# Tuning a minibinder against a BLUF domain protein

The starting design was an 88-residue minibinder aimed at a BLUF domain-containing protein from Pirellulaceae.

Target: MGQNNLENQLSRLIYCSETIKPLPMDGFMHIRRTTRDNNELNDITGLLAYGEGRFLQILEGSRDIVSETYARILDDPLHHSCCLIQFTSCSERFFDGWTMRHLTVQQDTLEQIGFFERFQPQLWSADRCLSFALKYSVWTGKNEADAHSALTAV

Starting design: GMEADFDFTNEEALQLAKMSIGNIIRLLRKIKNGEGDRERLRRRARYYFRIALRLMRAVERRKKSEEVEEEYRRILRILRILESIIKQ

Modelled complex:
Amino acid sequence: MGQNNLENQLSRLIYCSETIKPLPMDGFMHIRRTTRDNNELNDITGLLAYGEGRFLQILEGSRDIVSETYARILDDPLHHSCCLIQFTSCSERFFDGWTMRHLTVQQDTLEQIGFFERFQPQLWSADRCLSFALKYSVWTGKNEADAHSALTAV
Amino acid sequence: GMEADFDFTNEEALQLAKMSIGNIIRLLRKIKNGEGDRERLRRRARYYFRIALRLMRAVERRKKSEEVEEEYRRILRILRILESIIKQ
């Protein structure tokens, strides 16, 4: 009983990576498949942002499963130059409105939320990554609440 | 629990809280109209509600002008109304 408590502790992992550009249809289908196969079966929630040939992903779930998920990501040929930004325990999920929320980063939208640099999450602190994710999520949420923006949600 | 030390000003936090309220209201309207999956929409409404609460807690803890304080109280009043609706 006691040993499993630490393995089941709710955790949040933030990483970024690069992909060989451009992102082809195979990459999009891989992202969708990974979201369904890994996240629904393993009670993982979070956010995946893509832009400028880079990913920023936030994973929330049990410590063991988030660790295993990140290990699979490191082995995934779609992901290159993976950089772990933060892996910490947490008391609540931030991004549990979806199984995995997908965001395409547009420079115009990035600037509208006050980010006047390019999308380069490898240069950001964990706090800045979380701020980006919350601001972008809230900003694009008004489009998702309308019928025409439902196609960007998972 | 977890400390959320986000990189934004009081004014940005209040603006994001207002935008989150807008998202909640649009989702509740969809639920009322029978549009889409009710439980999925309610889950998303709660998500934006929790974001707004986190932003409000950050503003509450910080030094603020009278103008910001008045806006904070207005937003908090709206969130208390929405809380009762979301819980139904």
């Amino acid at each position: 009983m006691g040993q499993n408590n630490l393995e089941n502790q709710l955790s949040r992992l933030i990483y970024c990576s690069e992909t060989i550009k451009p992102l082809p249809m195979d990459g999009f289908m891989h992202i969708r498949r990974t979201t369904r196969d890994n996240n629904e079966l393993n009670d993982i929630t979070g956010l995946l942002a893509y832009g400028e040939g880079r990913f920023l992903q936030i994973l929330e779930g049990s410590r063991d499963i988030v660790s295993e998920t990140y290990a699979r990501i490191l082995d995934d040929p779609l992901h290159h130059s993976c950089c772990l930004i933060q892996f910490t325990s947490c008391s609540e999920r931030f991004f549990d409105g979806w199984t995995m929320r997908h965001l395409t980063v547009q420079q115009d939208t990035l600037e509208q939320i006050g980010f006047f640099e390019r999308f380069q999450p490898q240069l950001w602190s964990a706090d800045r990554c979380l701020s980006f994710a919350l601001k972008y999520s809230v900003w694009t949420g008004k489009n998702e609440a309308d019928a025409h923006s439902a196609l960007t949600a998972v | 629990g977890m400390e959320a030390d986000f990189d934004f000003t009081n004014e940005e936090a209040l603006q994001l809280a207002k935008m989150s309220i807008g998202n909640i209201i649009r989702l509740l309207r969809k639920i009322k109209n029978g549009e889409g999956d009710r439980e999925r929409l309610r889950r998303r409404a709660r998500y934006y509600f929790r974001i707004a609460l986190r932003l409000m807690r950050a503003v509450e803890r910080r030094k603020k002008s009278e103008e910001v304080e008045e806006e904070y109280r207005r937003i908090l009043r709206i969130l208390r109304i929405l809380e009762s609706i979301i819980k139904q």

The binder's opening loop and first helix lay along a target helix bearing L134, K135 and V138. Its second helix covered the target's F94, F95 and W98, with salt bridges to E92 and D96 alongside.

All structures and effects on binding here were computed, with an interface score standing in for experiment. Each step modified the running best, and only improvements were carried forward.

## 1. E12K/S20T/R54L

E12K/S20T/R54L ranked far lower than the start, and no reliable pose emerged. The binder's E12 and R54 had formed salt bridges with target K135 and E92. Removing both charge pairs probably hurt, though S20T's share is unknown.

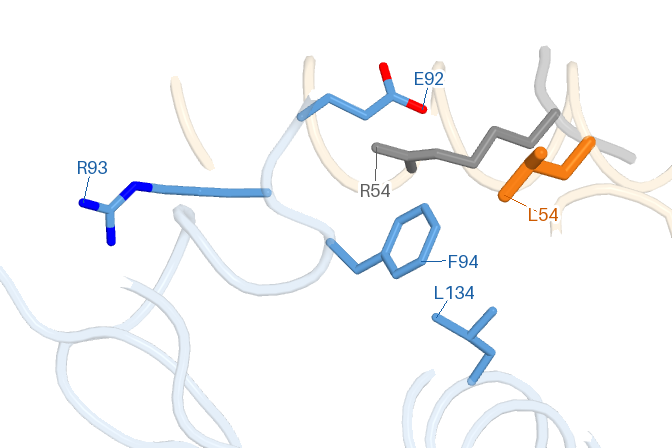
R54L near target E92 and F94, with the old side chain gray, the new one orange and target residues blue. Here and below, any dashes link polar atoms that lie close in one sampled model; the description keeps to bonds found in a majority of the models.

## 2. R44I/Y48R

R44I/Y48R was far inferior by the score, again without a trustworthy pose. Both original residues had rested against target W98, and Y48 had also touched V138 and hydrogen-bonded to R101. An arginine there may have been repelled by R101.

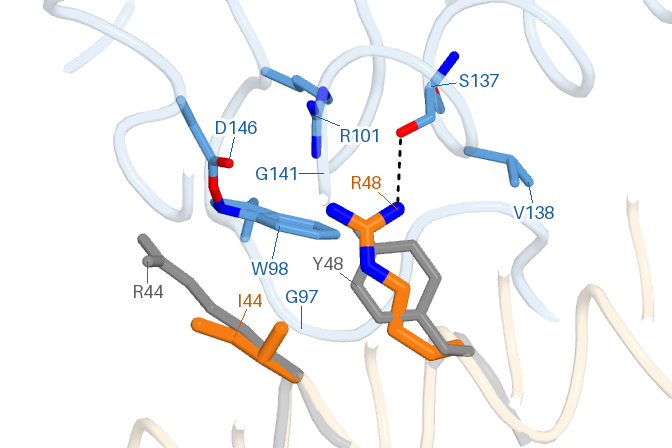
Y48R and R44I near target W98, R101 and V138.

## 3. L16T/M19I/Y47F

L16T/M19I/Y47F ranked higher and became the running best. On the first helix, T16 kept target V138 but let go of K135, while I19 still met V138 and W139. On the second, F47 gave up a hydrogen bond to target S137 but stayed against F94, F95 and W98. That aromatic patch may suit a plain phenyl ring, although no mutation could be credited alone.

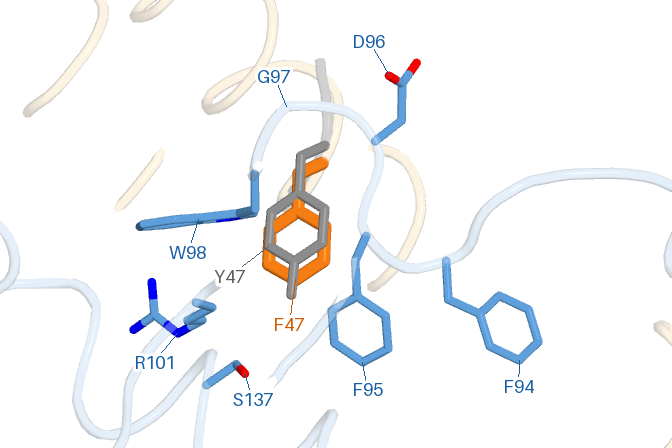
Y47F among target F94, F95, W98 and S137.

## 4. F6L/L27H

F6L/L27H proved superior by the score, and both mutations were carried forward. In the loop, the smaller L6 retained target F94 and L134 but lost L130. Binder L27 had made no lasting contact, whereas H27 reached target E144 and A145, plausibly extending the interface with a side chain suited to its polar edge.

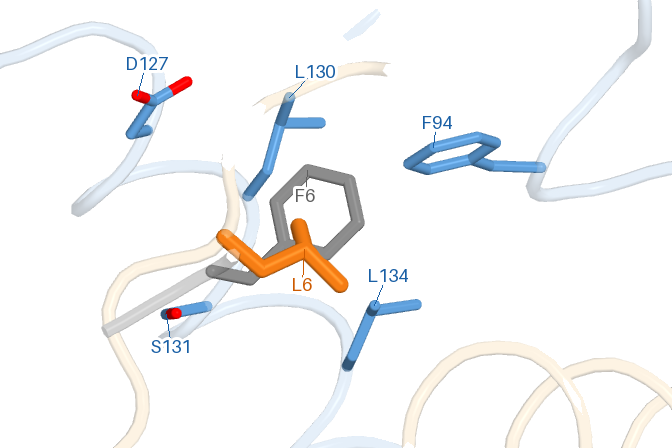
F6L near target F94, L130 and L134.

## 5. A4P/S20A/R43G

A4P/S20A/R43G ranked far below the running best. Binder positions 4 and 43 were marginal contacts, and A20 touched target V138 as serine had. Binder H27 and Y48 lost target E144, but the local contacts explained little. Proline may have constrained the loop, or glycine loosened the second helix.

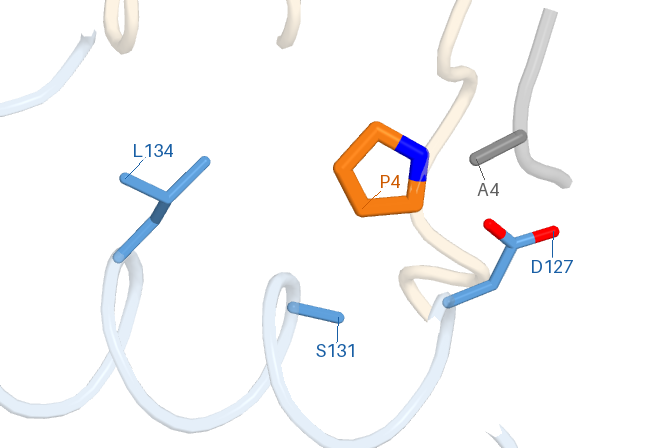
A4P near target D127 and S131, with the old binder laid onto the new pose.

## 6. D5E/L55F

By the score, D5E/L55F was inferior. E5 escaped a like-charge encounter with target D127, and F55 gained a contact with target K135. However, the pose shifted, and the binder's loop lost its hold on target L134 and a backbone hydrogen bond to S131. The bulkier ring may have displaced it.

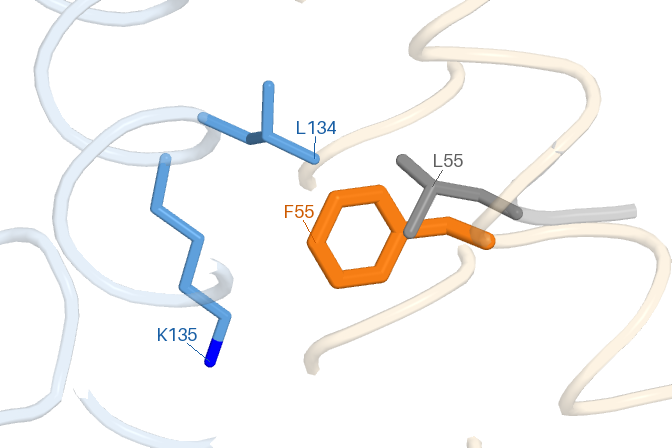
L55F beside target L134 and K135.

## 7. A4Y/N23G/F47W

A4Y/N23G/F47W ranked much lower. Y4 and W47 made new hydrogen bonds, to target R12 and the F94 backbone respectively. Yet G23 could not replace asparagine's bonds to the target backbone at V138 and K142. The binder moved, and its H27 and K30 lost their contacts, suggesting that N23 had anchored the first helix.

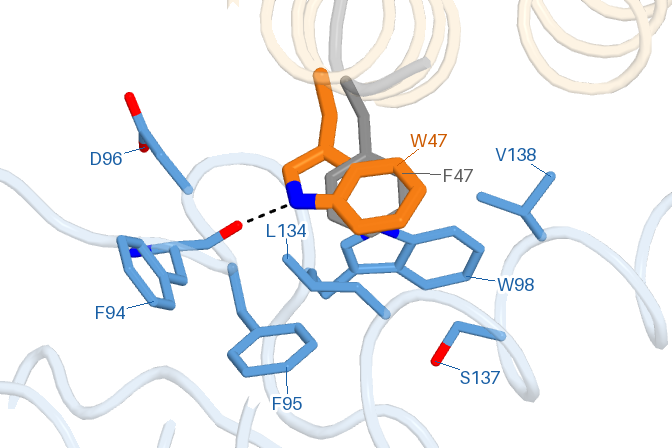
F47W among target F94, F95, W98 and V138.

## 8. R26G/L55F

R26G/L55F was markedly inferior by the score. Binder R26 had only grazed target K142 and A145, but glycine may have weakened its helix. As in step 6, F55 met target K135, the pose shifted and the loop lost contacts. The binder's E12 also lost its salt bridge to K135.

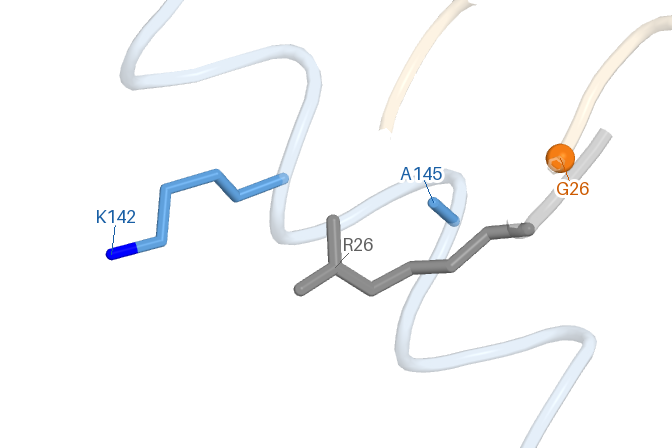
R26G near target K142 and A145.

## 9. L6Y/F8L

L6Y/F8L ranked lower. Y6 traded target F94 for L130 and made a backbone hydrogen bond to S131, while binder D7 lost its own. L8 kept only target K135. Since position 6 had also been aromatic before step 4, the compact leucine may fit this spot better.

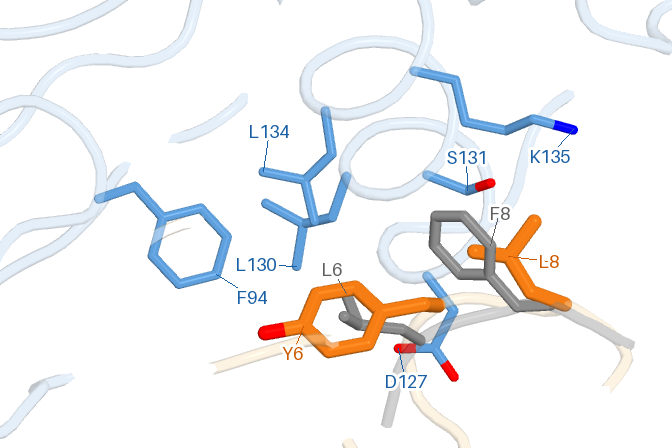
L6Y and F8L near target F94, L130, S131 and K135.

## 10. F8L/H27Y/R44N

F8L/H27Y/R44N came out about level with the running best and was not kept. L8 preserved phenylalanine's contacts with target S131 and K135. N44 lost the salt bridge to target E144 and most contact with W98, while Y27 hydrogen-bonded to E144, perhaps compensating.

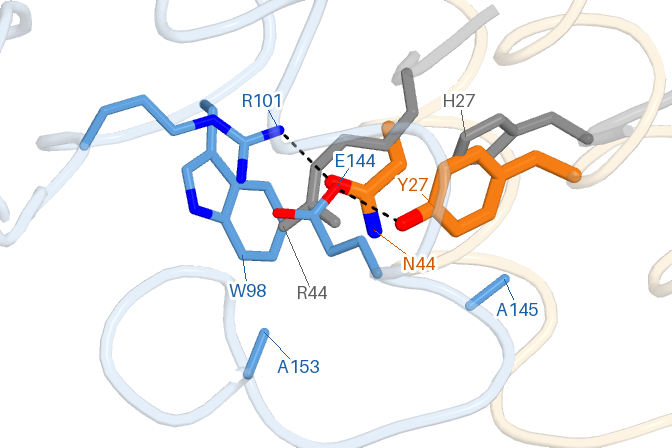
R44N and H27Y near target W98, E144 and A145.

## 11. F8L/E12Q/R50N

The score judged F8L/E12Q/R50N inferior. L8 again held its contacts, but neutral Q12 and N50 only brushed target K135 and D96, their former salt-bridge partners. With F8L tolerated in step 10, the missing charges were the likelier cause.

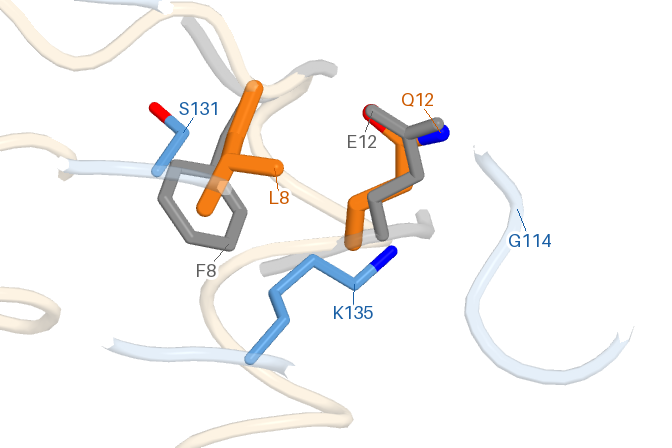
F8L and E12Q near target S131 and K135.

## 12. D7W/R26S

D7W/R26S ranked far lower. Binder D7 had formed a salt bridge with target R128 and a backbone hydrogen bond to S131, whereas tryptophan merely leaned on R128. S26 lost an already faint contact, so the loop's missing polar anchor seemed the stronger explanation.

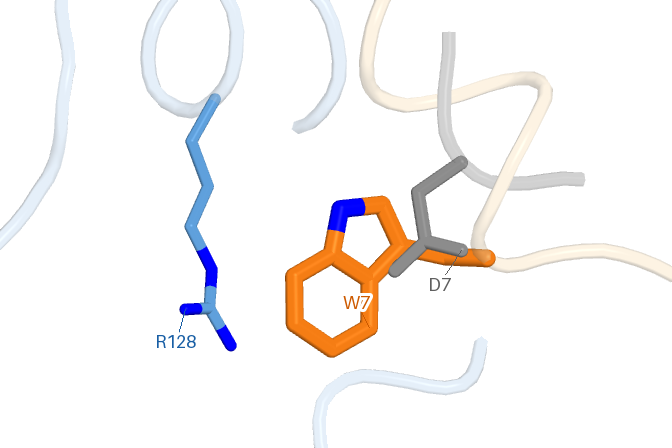
D7W beside target R128, with the old binder laid onto the new pose.

## 13. F8S/K30M

F8S/K30M was inferior by the score. S8 replaced packing against target S131 and K135 with a hydrogen bond to K135, and M30 left target A145. The pose shifted and binder E12 lost its salt bridge. Serine may have been too small to cover the lysine's hydrocarbon stem.

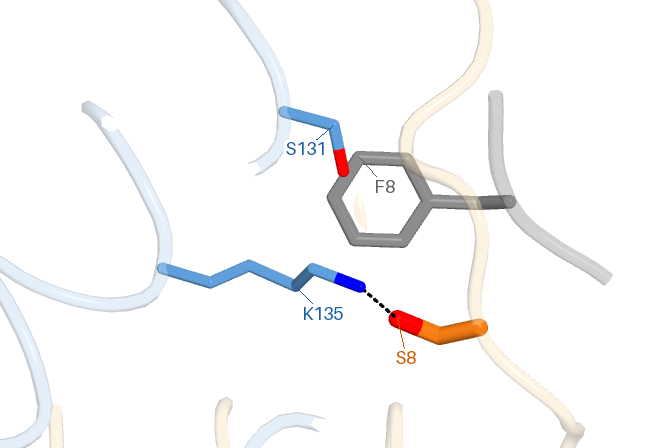
F8S beside target S131 and K135.

## 14. D5N/I19V/N23A

D5N/I19V/N23A fell far lower in the ranking. N5 removed the like-charge pairing with target D127, but the shorter V19 lost target W139, and A23 lacked the hydrogen bonds to the target backbone. As in step 7, the binder shifted and its H27 and K30 disengaged, again implicating the loss of N23.

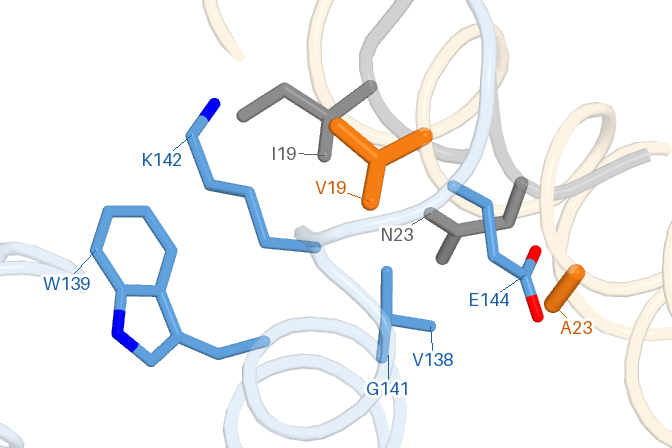
I19V and N23A near target V138, W139 and K142.

## 15. D5E/R54Y

D5E/R54Y ranked lower. E5 hardly reached target D127. Y54 kept target F94 and added L134 but gave up the salt bridge to E92, while binder L6 lost L134. The ring may have competed with that leucine.

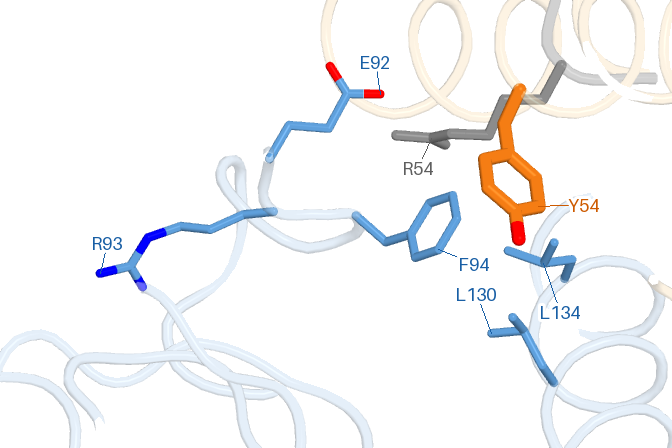
R54Y near target E92, F94 and L134.

## What the predictions favor

The best design overall came from step 4 and carried F6L/L16T/M19I/L27H/Y47F. It ranked far higher than the start, with a confidently predicted interface.

Final design: GMEADLDFTNEEALQTAKISIGNIIRHLRKIKNGEGDRERLRRRARFYFRIALRLMRAVERRKKSEEVEEEYRRILRILRILESIIKQ

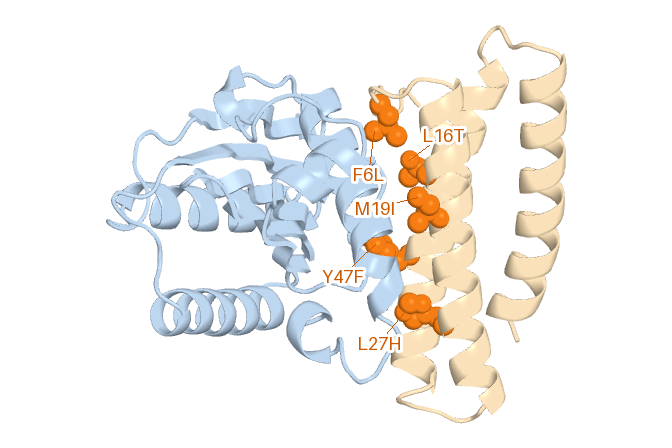
The final complex, with the target pale blue, the binder pale orange and side chains changed from the start as orange spheres.

The predictions favor a hydrophobic center, with binder L6, I19, F47 and I51 covering the target's F94, F95, W98, L134, V138 and W139. Binder position 8 appears to suit phenylalanine or leucine, and position 48 a tyrosine that can hydrogen-bond to target R101.

Around that center, they favor acids at binder positions 7 and 12 facing target R128 and K135, and arginines at 50 and 54 facing target D96 and E92. Binder N23 supplies hydrogen bonds to the target backbone, and a polar ring at 27 reaches target E144.

Because mutations came in groups, individual assignments remain inferences. The patterns to avoid were removing those salt bridges or N23, putting glycine in the helices, and placing bulky rings at binder positions 7, 54 or 55.